# Mutating a minibinder against a Bacteroidales aspartyl protease

The starting design is an 83-residue minibinder that lies along a strand of its target, an aspartyl protease from Bacteroidales (the sequence may cover just one domain). All structures and outcomes here are computed predictions, plausible but unconfirmed by measurement.

Target sequence: MPFISMPVKINNKDYNLTLEVDTGSDRIIDLNTPFVQKHNLLDTQKPFAISRIASSDGGSGELRNVFFDEVVVGKYHLPLVAGAFSTLTSGMQSKENIDGMIGNNFLKRFNMVMDFKNNRIYLKPNKFLYSPFYDFLLP

Starting design: MDDSATFILYRPRRRGRRRARKRAVAIRRIVSDTDAVLTVITEDGRRLTFPYAEHEVFIINADALSPEQAARFRARAARDARD

Backbone model:
């Protein structure tokens, strides 16, 4: 899967995230446990929701759903984007070579163009660009 | 134990490509949250358990929500309680 570089602001600090694109995920932006630990993010926000995960392969932990101050796509600055801090110690959220993943509940706000020659993804906003992010939890 | 939690959303774990709709319940408190099971007391005093092997579970902290967001969860929990 392709990777995307995404400037964000979390807790008034700027980061440039390297995220794996996963259009099959119903998530938004989930930060991998090593990144969360490296930057001491885990207890910096009271999460608005906790996604509890149990796995038959012995992995355990949670995704702590929080709000990023800002995510930047080109010239567009998206405030209060739902994201997550992982505590999972196995699986994809434990990988150290990427900062996290970006899922369809973020990407549906864009028309995506893949440039396989240059390993680039271009995101062009659509009419859903500023739709609220909190709705992904509502039934 | 998360003393600020006010709602649980849950659904059966996905066994195929389709996911069940989430159900909501307003809670008074979490009694216990082990690696295997979540046990809560609902606002109306019932004790409920949610085995993680059988459910996707979302623990909602209403203190982190706007009043409008919290009201939407409360309305859904009230509707689901009437089932």
């Amino acid at each position: 899967m392709p990777f995307i570089s995404m400037p964000v602001k979390i807790n008034n600090k700027d980061y440039n995230l390297t995220l794996e694109v996963d259009t099959g995920s119903d998530r938004i932006i989930d930060l991998n446990t090593p990144f969360v630990q490296k930057h001491n993010l885990l207890d910096t926000q009271k999460p608005f929701a906790i996604s509890r995960i149990a796995s038959s392969d012995g992995g355990s932990g949670e995704l702590r759903n929080v709000f990023f101050d800002e995510v930047v796509v080109g010239k567009y600055h998206l405030p209060l984007v739902a994201g997550a801090f992982s505590t999972l110690t196995s699986g994809m959220q434990s990988k150290e070579n990427i900062d996290g993943m970006i899922g369809n509940n973020f990407l549906k706000r864009f028309n995506m163009v893949m440039d396989f020659k240059n390993n680039r993804i271009y995101l062009k906003p659509n009419k859903f660009l500023y739709s609220p992010f909190y709705d992904f939890l509502l039934p | 134990m998360d003393d600020s939690a006010t709602f649980i959303l849950y659904r059966p774990r996905r066994r195929g490509r389709r996911r069940a709709r989430k159900r909501a319940v307003a809670i008074r408190r979490i009694v216990s949250d082990t690696d295997a099971v979540l046990t809560v007391i609902t606002e109306d005093g019932r004790r409920l358990t949610f085995p993680y092997a059988e459910h996707e579970v979302f623990i909602i902290n209403a203190d982190a929500l706007s009043p409008e967001q919290a009201a939407r969860f409360r309305a859904r929990a009230a509707r689901d309680a009437r089932d």

The binder's sixth strand pairs with the target through backbone hydrogen bonds, from Val57, Ile59 and Asn61 to the target's Arg52, Ile50 and Phe48, respectively. The binder's helix rests Gln69, Arg72, Phe73 and Arg76 against the target's C-terminal Tyr134, Leu138 and Pro139, while binder Leu9 and Phe58 meet target Leu137. Salt bridges join binder Arg11 and Arg19 to target Asp26, and binder Asp33 to target Arg52. Each variant is made from, and compared with, the best design so far, called the baseline.

1. Changing binder Asp33 to Lys and Arg74 to Ala is expected to give a stronger binder. On the third strand, Asp33 pairs with target Arg52, whereas the oppositely charged lysine pairs with target Glu62. Position 74, in the binder's helix, has no lasting target contact with either side chain. The new salt bridge is a plausible source of the gain, but the paired mutations cannot be credited separately. Binder Arg72 also loses its hydrogen bond to target Tyr134. Both mutations enter the baseline.

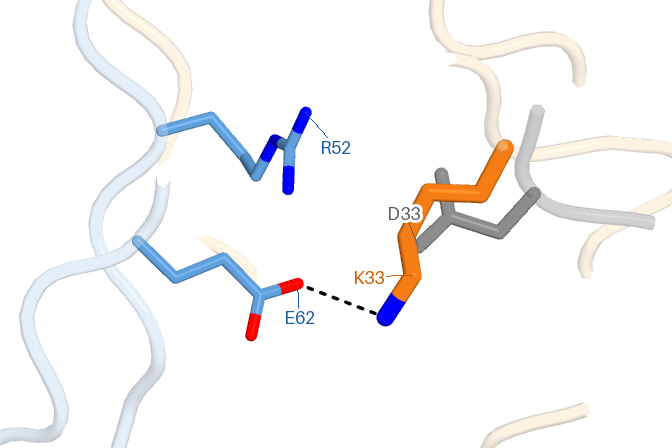
Binder Asp33 to Lys, with the old side chain in gray, the new one in orange, and target Arg52 and Glu62 in blue. Dashes in these pictures mark polar contacts in a single prediction; the text goes by what most predictions agree on, which may be fewer bonds.

2. With Phe58 to Trp, on the pairing strand, the binder is expected to be about as strong as before. Tryptophan keeps the phenylalanine's contacts with target Ser51 and Leu137 and adds a hydrogen bond to that serine. Meanwhile, binder Asn61 loses its hydrogen bond to the backbone of target Pro47, so gain and loss may cancel. The baseline keeps Phe58.

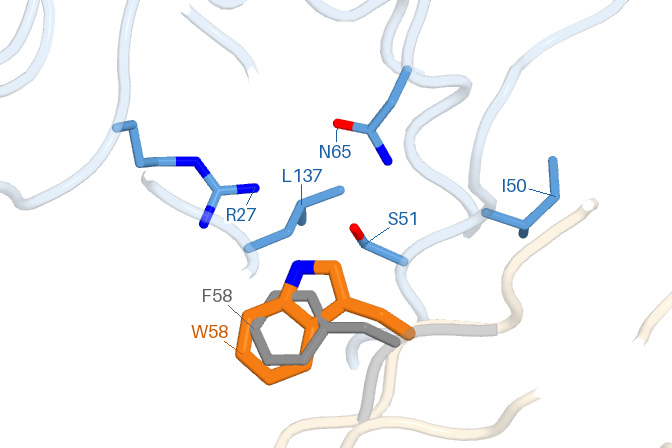
Binder Phe58 to Trp among target Arg27, Ile50, Ser51, Asn65 and Leu137.

3. Glu56 to Trp, on the same binder strand, is expected to make a much weaker binder. The glutamate only grazes target Arg52, yet with tryptophan the binder can no longer be placed reliably on the target. A negative charge near that arginine may help even without a salt bridge, or the large ring may crowd the paired strands. The mutation is dropped.

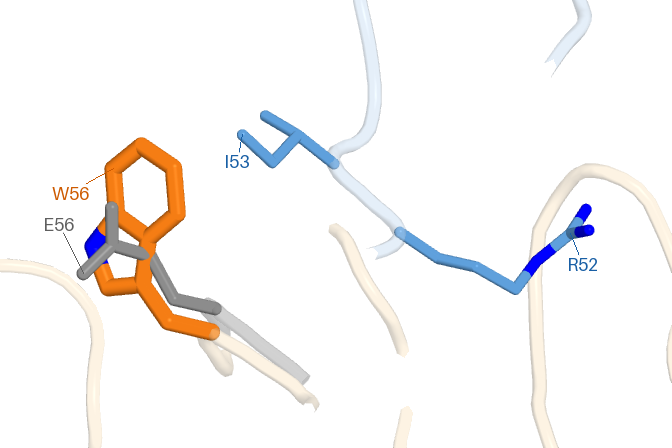
Binder Glu56 to Trp beside target Arg52 and Ile53.

4. A weaker binder is expected when the binder's Ile59 is changed to Ala. The backbone hydrogen bond to target Ile50 survives, so the contacts do not explain the loss. Isoleucine branches at its beta carbon and generally suits strands better than alanine, so it may help hold this one in shape. Ile59 stays.

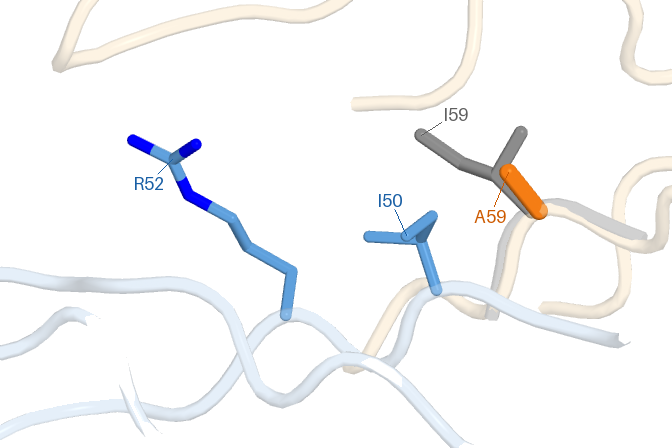
Binder Ile59 to Ala with target Ile50 and Arg52.

5. The variant with binder Glu56 to Leu is expected to be a weaker binder. In place of a light contact with target Arg52, there is now no dependable bound arrangement. Leucine is much smaller than tryptophan, so bulk alone is unlikely to explain both results. The shared loss of a polar, negative side chain fits better, and the baseline retains Glu56.

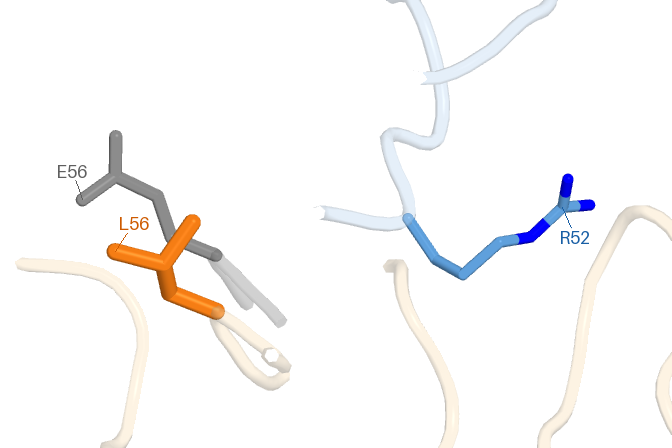
Binder Glu56 to Leu next to target Arg52.

6. Mutating binder Ile59 to Trp is expected to yield a weaker binder. Isoleucine sits within the strand pairing, bonded through its backbone to target Ile50, while the tryptophan variant's placement is too uncertain to read contacts from. A broad double ring may be hard to accommodate here. The baseline is unchanged.

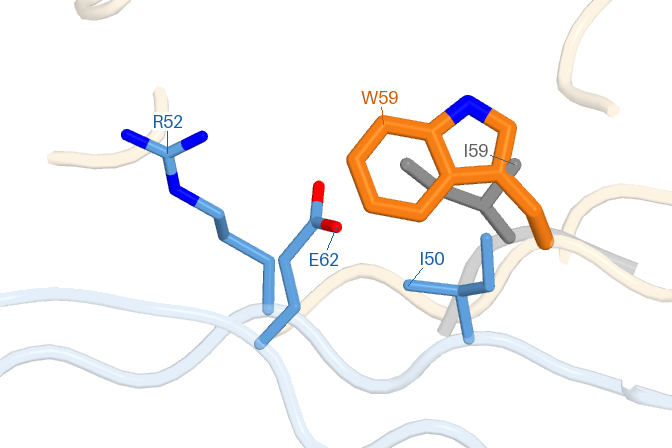
Binder Ile59 to Trp near target Ile50, Arg52 and Glu62.

7. For binder Ile59 to Phe, the expectation is a weaker binder. The prediction settles on no clear complex, leaving the backbone bond to target Ile50 in doubt. Since one small and two aromatic replacements all fare worse, the position seems to prefer isoleucine's intermediate size and branched shape. It remains isoleucine.

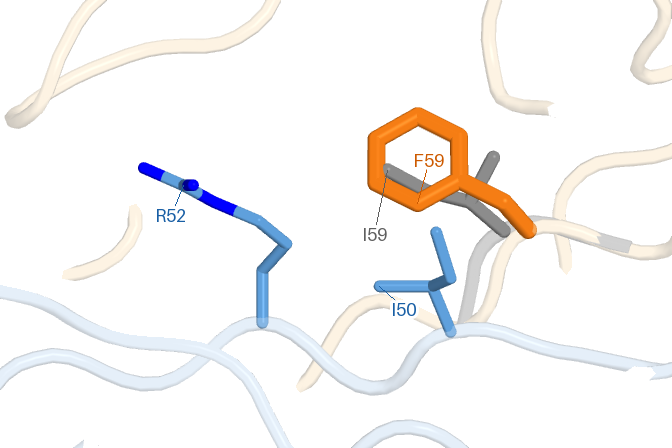
Binder Ile59 to Phe alongside target Ile50 and Arg52.

8. Phe73 to Glu, in the binder's helix, is expected to produce a weaker binder. The phenylalanine lies against target Leu138, and with glutamate the binder's position becomes uncertain. Burying a charge against leucine means shedding water with no polar partner in return, which probably makes glutamate a poor match for this patch. Phe73 is kept.

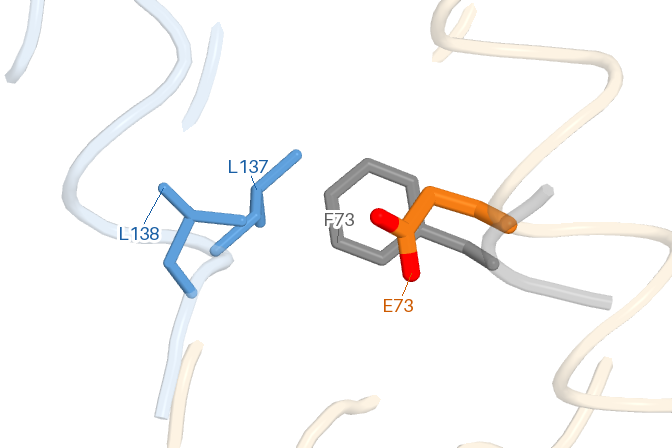
Binder Phe73 to Glu with target Leu137 and Leu138.

9. Changing Arg14 to Met, in a binder loop, is expected to leave the binder neither stronger nor weaker. Neither side chain holds a persistent contact with the target, which may explain the tolerance. Elsewhere, binder Asp63 gains a salt bridge to target Lys46, and binder Arg72 recovers its hydrogen bond to target Tyr134. Added contacts therefore do not guarantee a better outcome. The mutation is not carried forward.

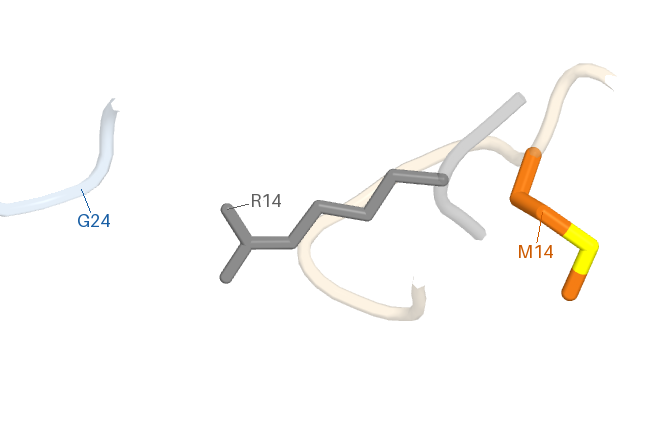
Binder Arg14 to Met, shown with target Gly24.

10. With Lys33 to Ile, the binder is expected to be weaker. Isoleucine cannot form the lysine's salt bridge to target Glu62, and no trustworthy placement emerges. Both aspartate and lysine find a charged partner from this position, suggesting that a hydrocarbon side chain is ill suited to the surface around target Arg52 and Glu62. Lys33 stays in the baseline.

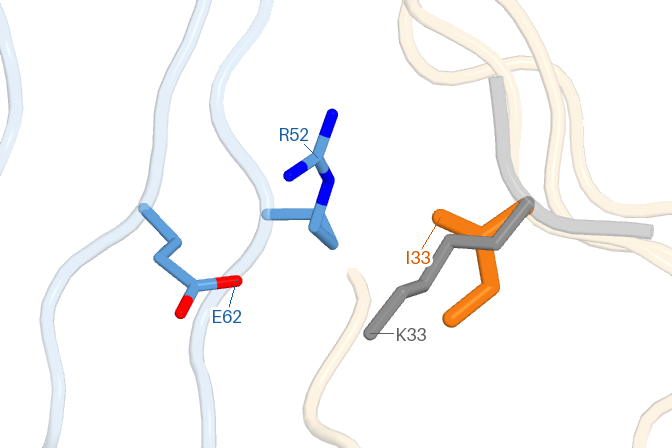
Binder Lys33 to Ile near target Arg52 and Glu62.

11. Arg11 to His, on the binder's first strand, is expected to give a weaker binder. Arginine forms a salt bridge with target Asp26, whereas it is unclear how the histidine variant sits. Histidine is shorter and mostly uncharged at neutral pH, so it probably lacks the reach and charge to stand in. The mutation is set aside.

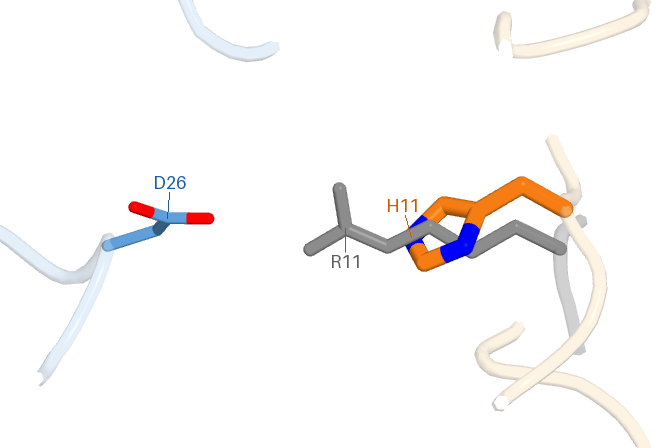
Binder Arg11 to His beside target Asp26.

12. Mutating Asn61 to Phe, on the binder's pairing strand, is expected to make a much stronger binder. The asparagine's hydrogen bond to the backbone of target Pro47 disappears, but the backbone bond and packing with target Phe48 remain, and the ring also covers target Ala49 and Ile50. Nearby, target Lys46 gains a salt bridge from binder Asp63 and a contact with binder Ala64. This stretch of target strand is hydrophobic, so burying more of it likely outweighs the lost polar bond. This variant becomes the baseline.

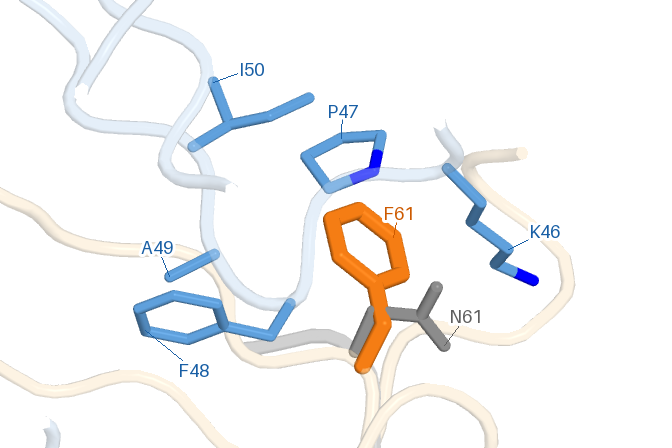
Binder Asn61 to Phe along target Lys46, Pro47, Phe48, Ala49 and Ile50.

13. A stronger binder is expected from Met1 to Ser, at the binder's N-terminus. In the baseline, methionine leans on target Pro47 and Ile50, while serine makes no sustained contact. Lost packing does not itself explain a gain. One possibility is that methionine competes for room with the binder's Phe61, which also touches target Ile50. Ser1 joins the baseline.

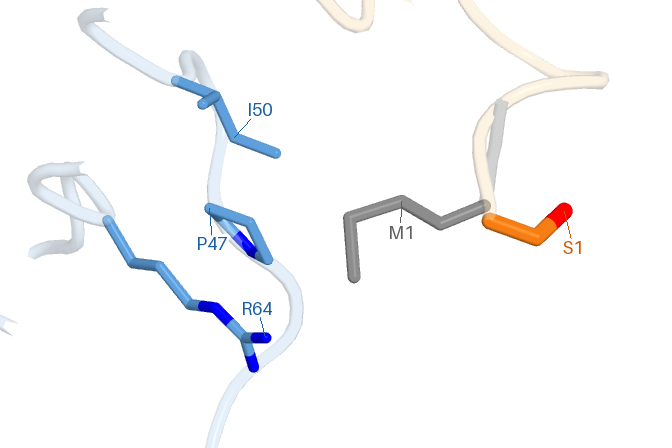
Binder Met1 to Ser with target Pro47, Ile50 and Arg64.

14. The variant with binder Phe61 to Asp is expected to be a much weaker binder. Aspartate keeps the backbone bond to target Phe48 and forms a salt bridge with target Lys46, but gives up the packing across target Phe48, Ala49 and Ile50. Binder Ala64 and Leu65 also lose touch with target Lys46 and Phe67, respectively. Together with the asparagine comparison, this suggests that hydrophobic coverage matters more here than a polar partner. Phe61 is retained.

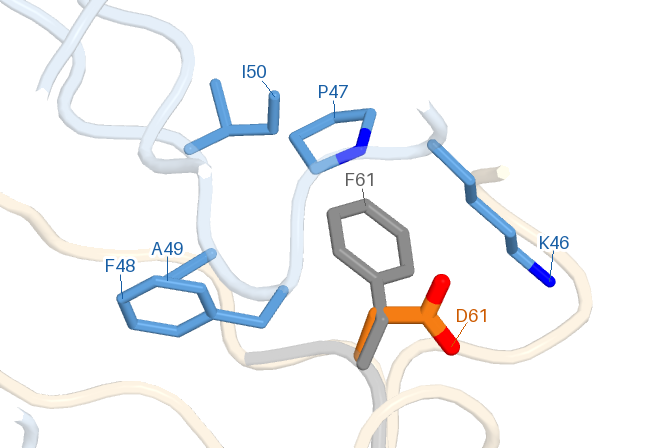
Binder Phe61 to Asp along the target stretch from Lys46 to Ile50.

15. Ser66 to Pro, in the loop before the binder's helix, is expected to give a binder of similar strength. Serine has no regular target partner, whereas proline rests on target Tyr134, and binder Arg72 gains a hydrogen bond to the backbone of target Leu138. However, binder Arg19, Lys22 and Phe61 lose packing against target Asp26, Leu137 and Ala49, respectively. Contact seems to be redistributed without net benefit, and the baseline keeps Ser66.

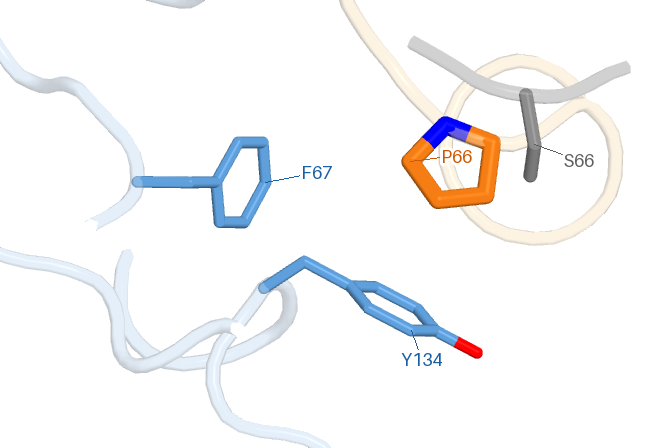
Binder Ser66 to Pro near target Phe67 and Tyr134.

16. Combining binder Phe58 to Trp with Phe73 to Leu is expected to leave the binder about equally strong. Tryptophan still meets target Ser51 but trades target Leu137 for Phe136. The binder's Phe73 lies against target Leu137 and Leu138, while the smaller leucine only brushes the latter. Binder Lys22 also shifts from target Leu137 to Pro139. Leucine may be tolerated better than glutamate because it is nonpolar, though compensation by the tryptophan cannot be excluded. Neither mutation is adopted.

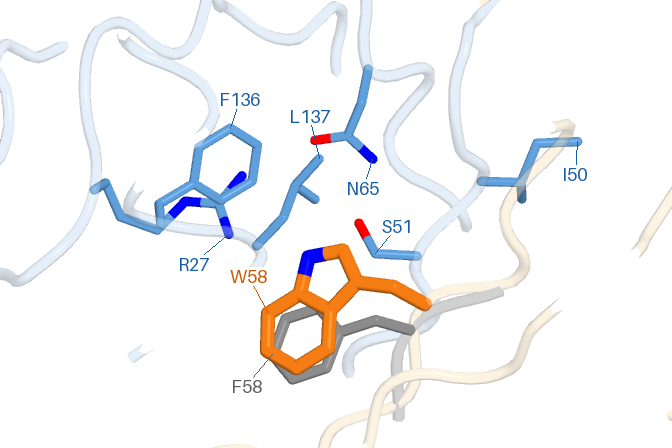
Binder Phe58 to Trp among target residues including Ser51, Phe136 and Leu137.

The best design overall is variant 13, which carries Met1 to Ser, Asp33 to Lys, Asn61 to Phe and Arg74 to Ala. It is expected to be a much stronger binder than the starting design, and its interface is predicted with confidence.

Final design: SDDSATFILYRPRRRGRRRARKRAVAIRRIVSKTDAVLTVITEDGRRLTFPYAEHEVFIIFADALSPEQAARFAARAARDARD

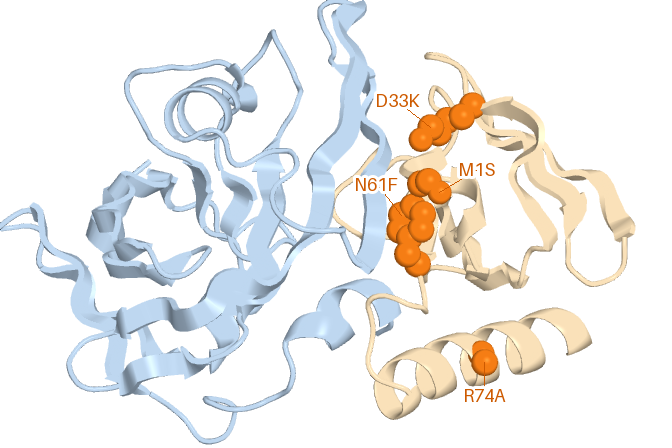
The whole final complex, with the target in pale blue, the binder in pale orange, and side chains that differ from the start as orange spheres.

Against this target, the predictions favor a binder strand whose positions 57, 59 and 61 pair with the backbone of target Arg52, Ile50 and Phe48. The clearest preference is for phenylalanine at binder position 61, covering target Phe48, Ala49 and Ile50. Isoleucine is preferred at binder position 59, and serine over methionine at position 1 when Phe61 is present. A second hydrophobic patch, target Leu137 and Leu138, is met by nonpolar side chains at binder positions 9, 58 and 73, with some latitude in size at the last two.

Around these patches, the predictions favor charge: binder Arg11 facing target Asp26, binder Glu56 near target Arg52, and lysine at binder position 33, although its salt bridge to target Glu62 is not among the final design's contacts. They disfavor hydrophobic replacements at binder positions 33 and 56, histidine at 11, alanine or aromatic rings at 59, and acidic side chains at 61 and 73.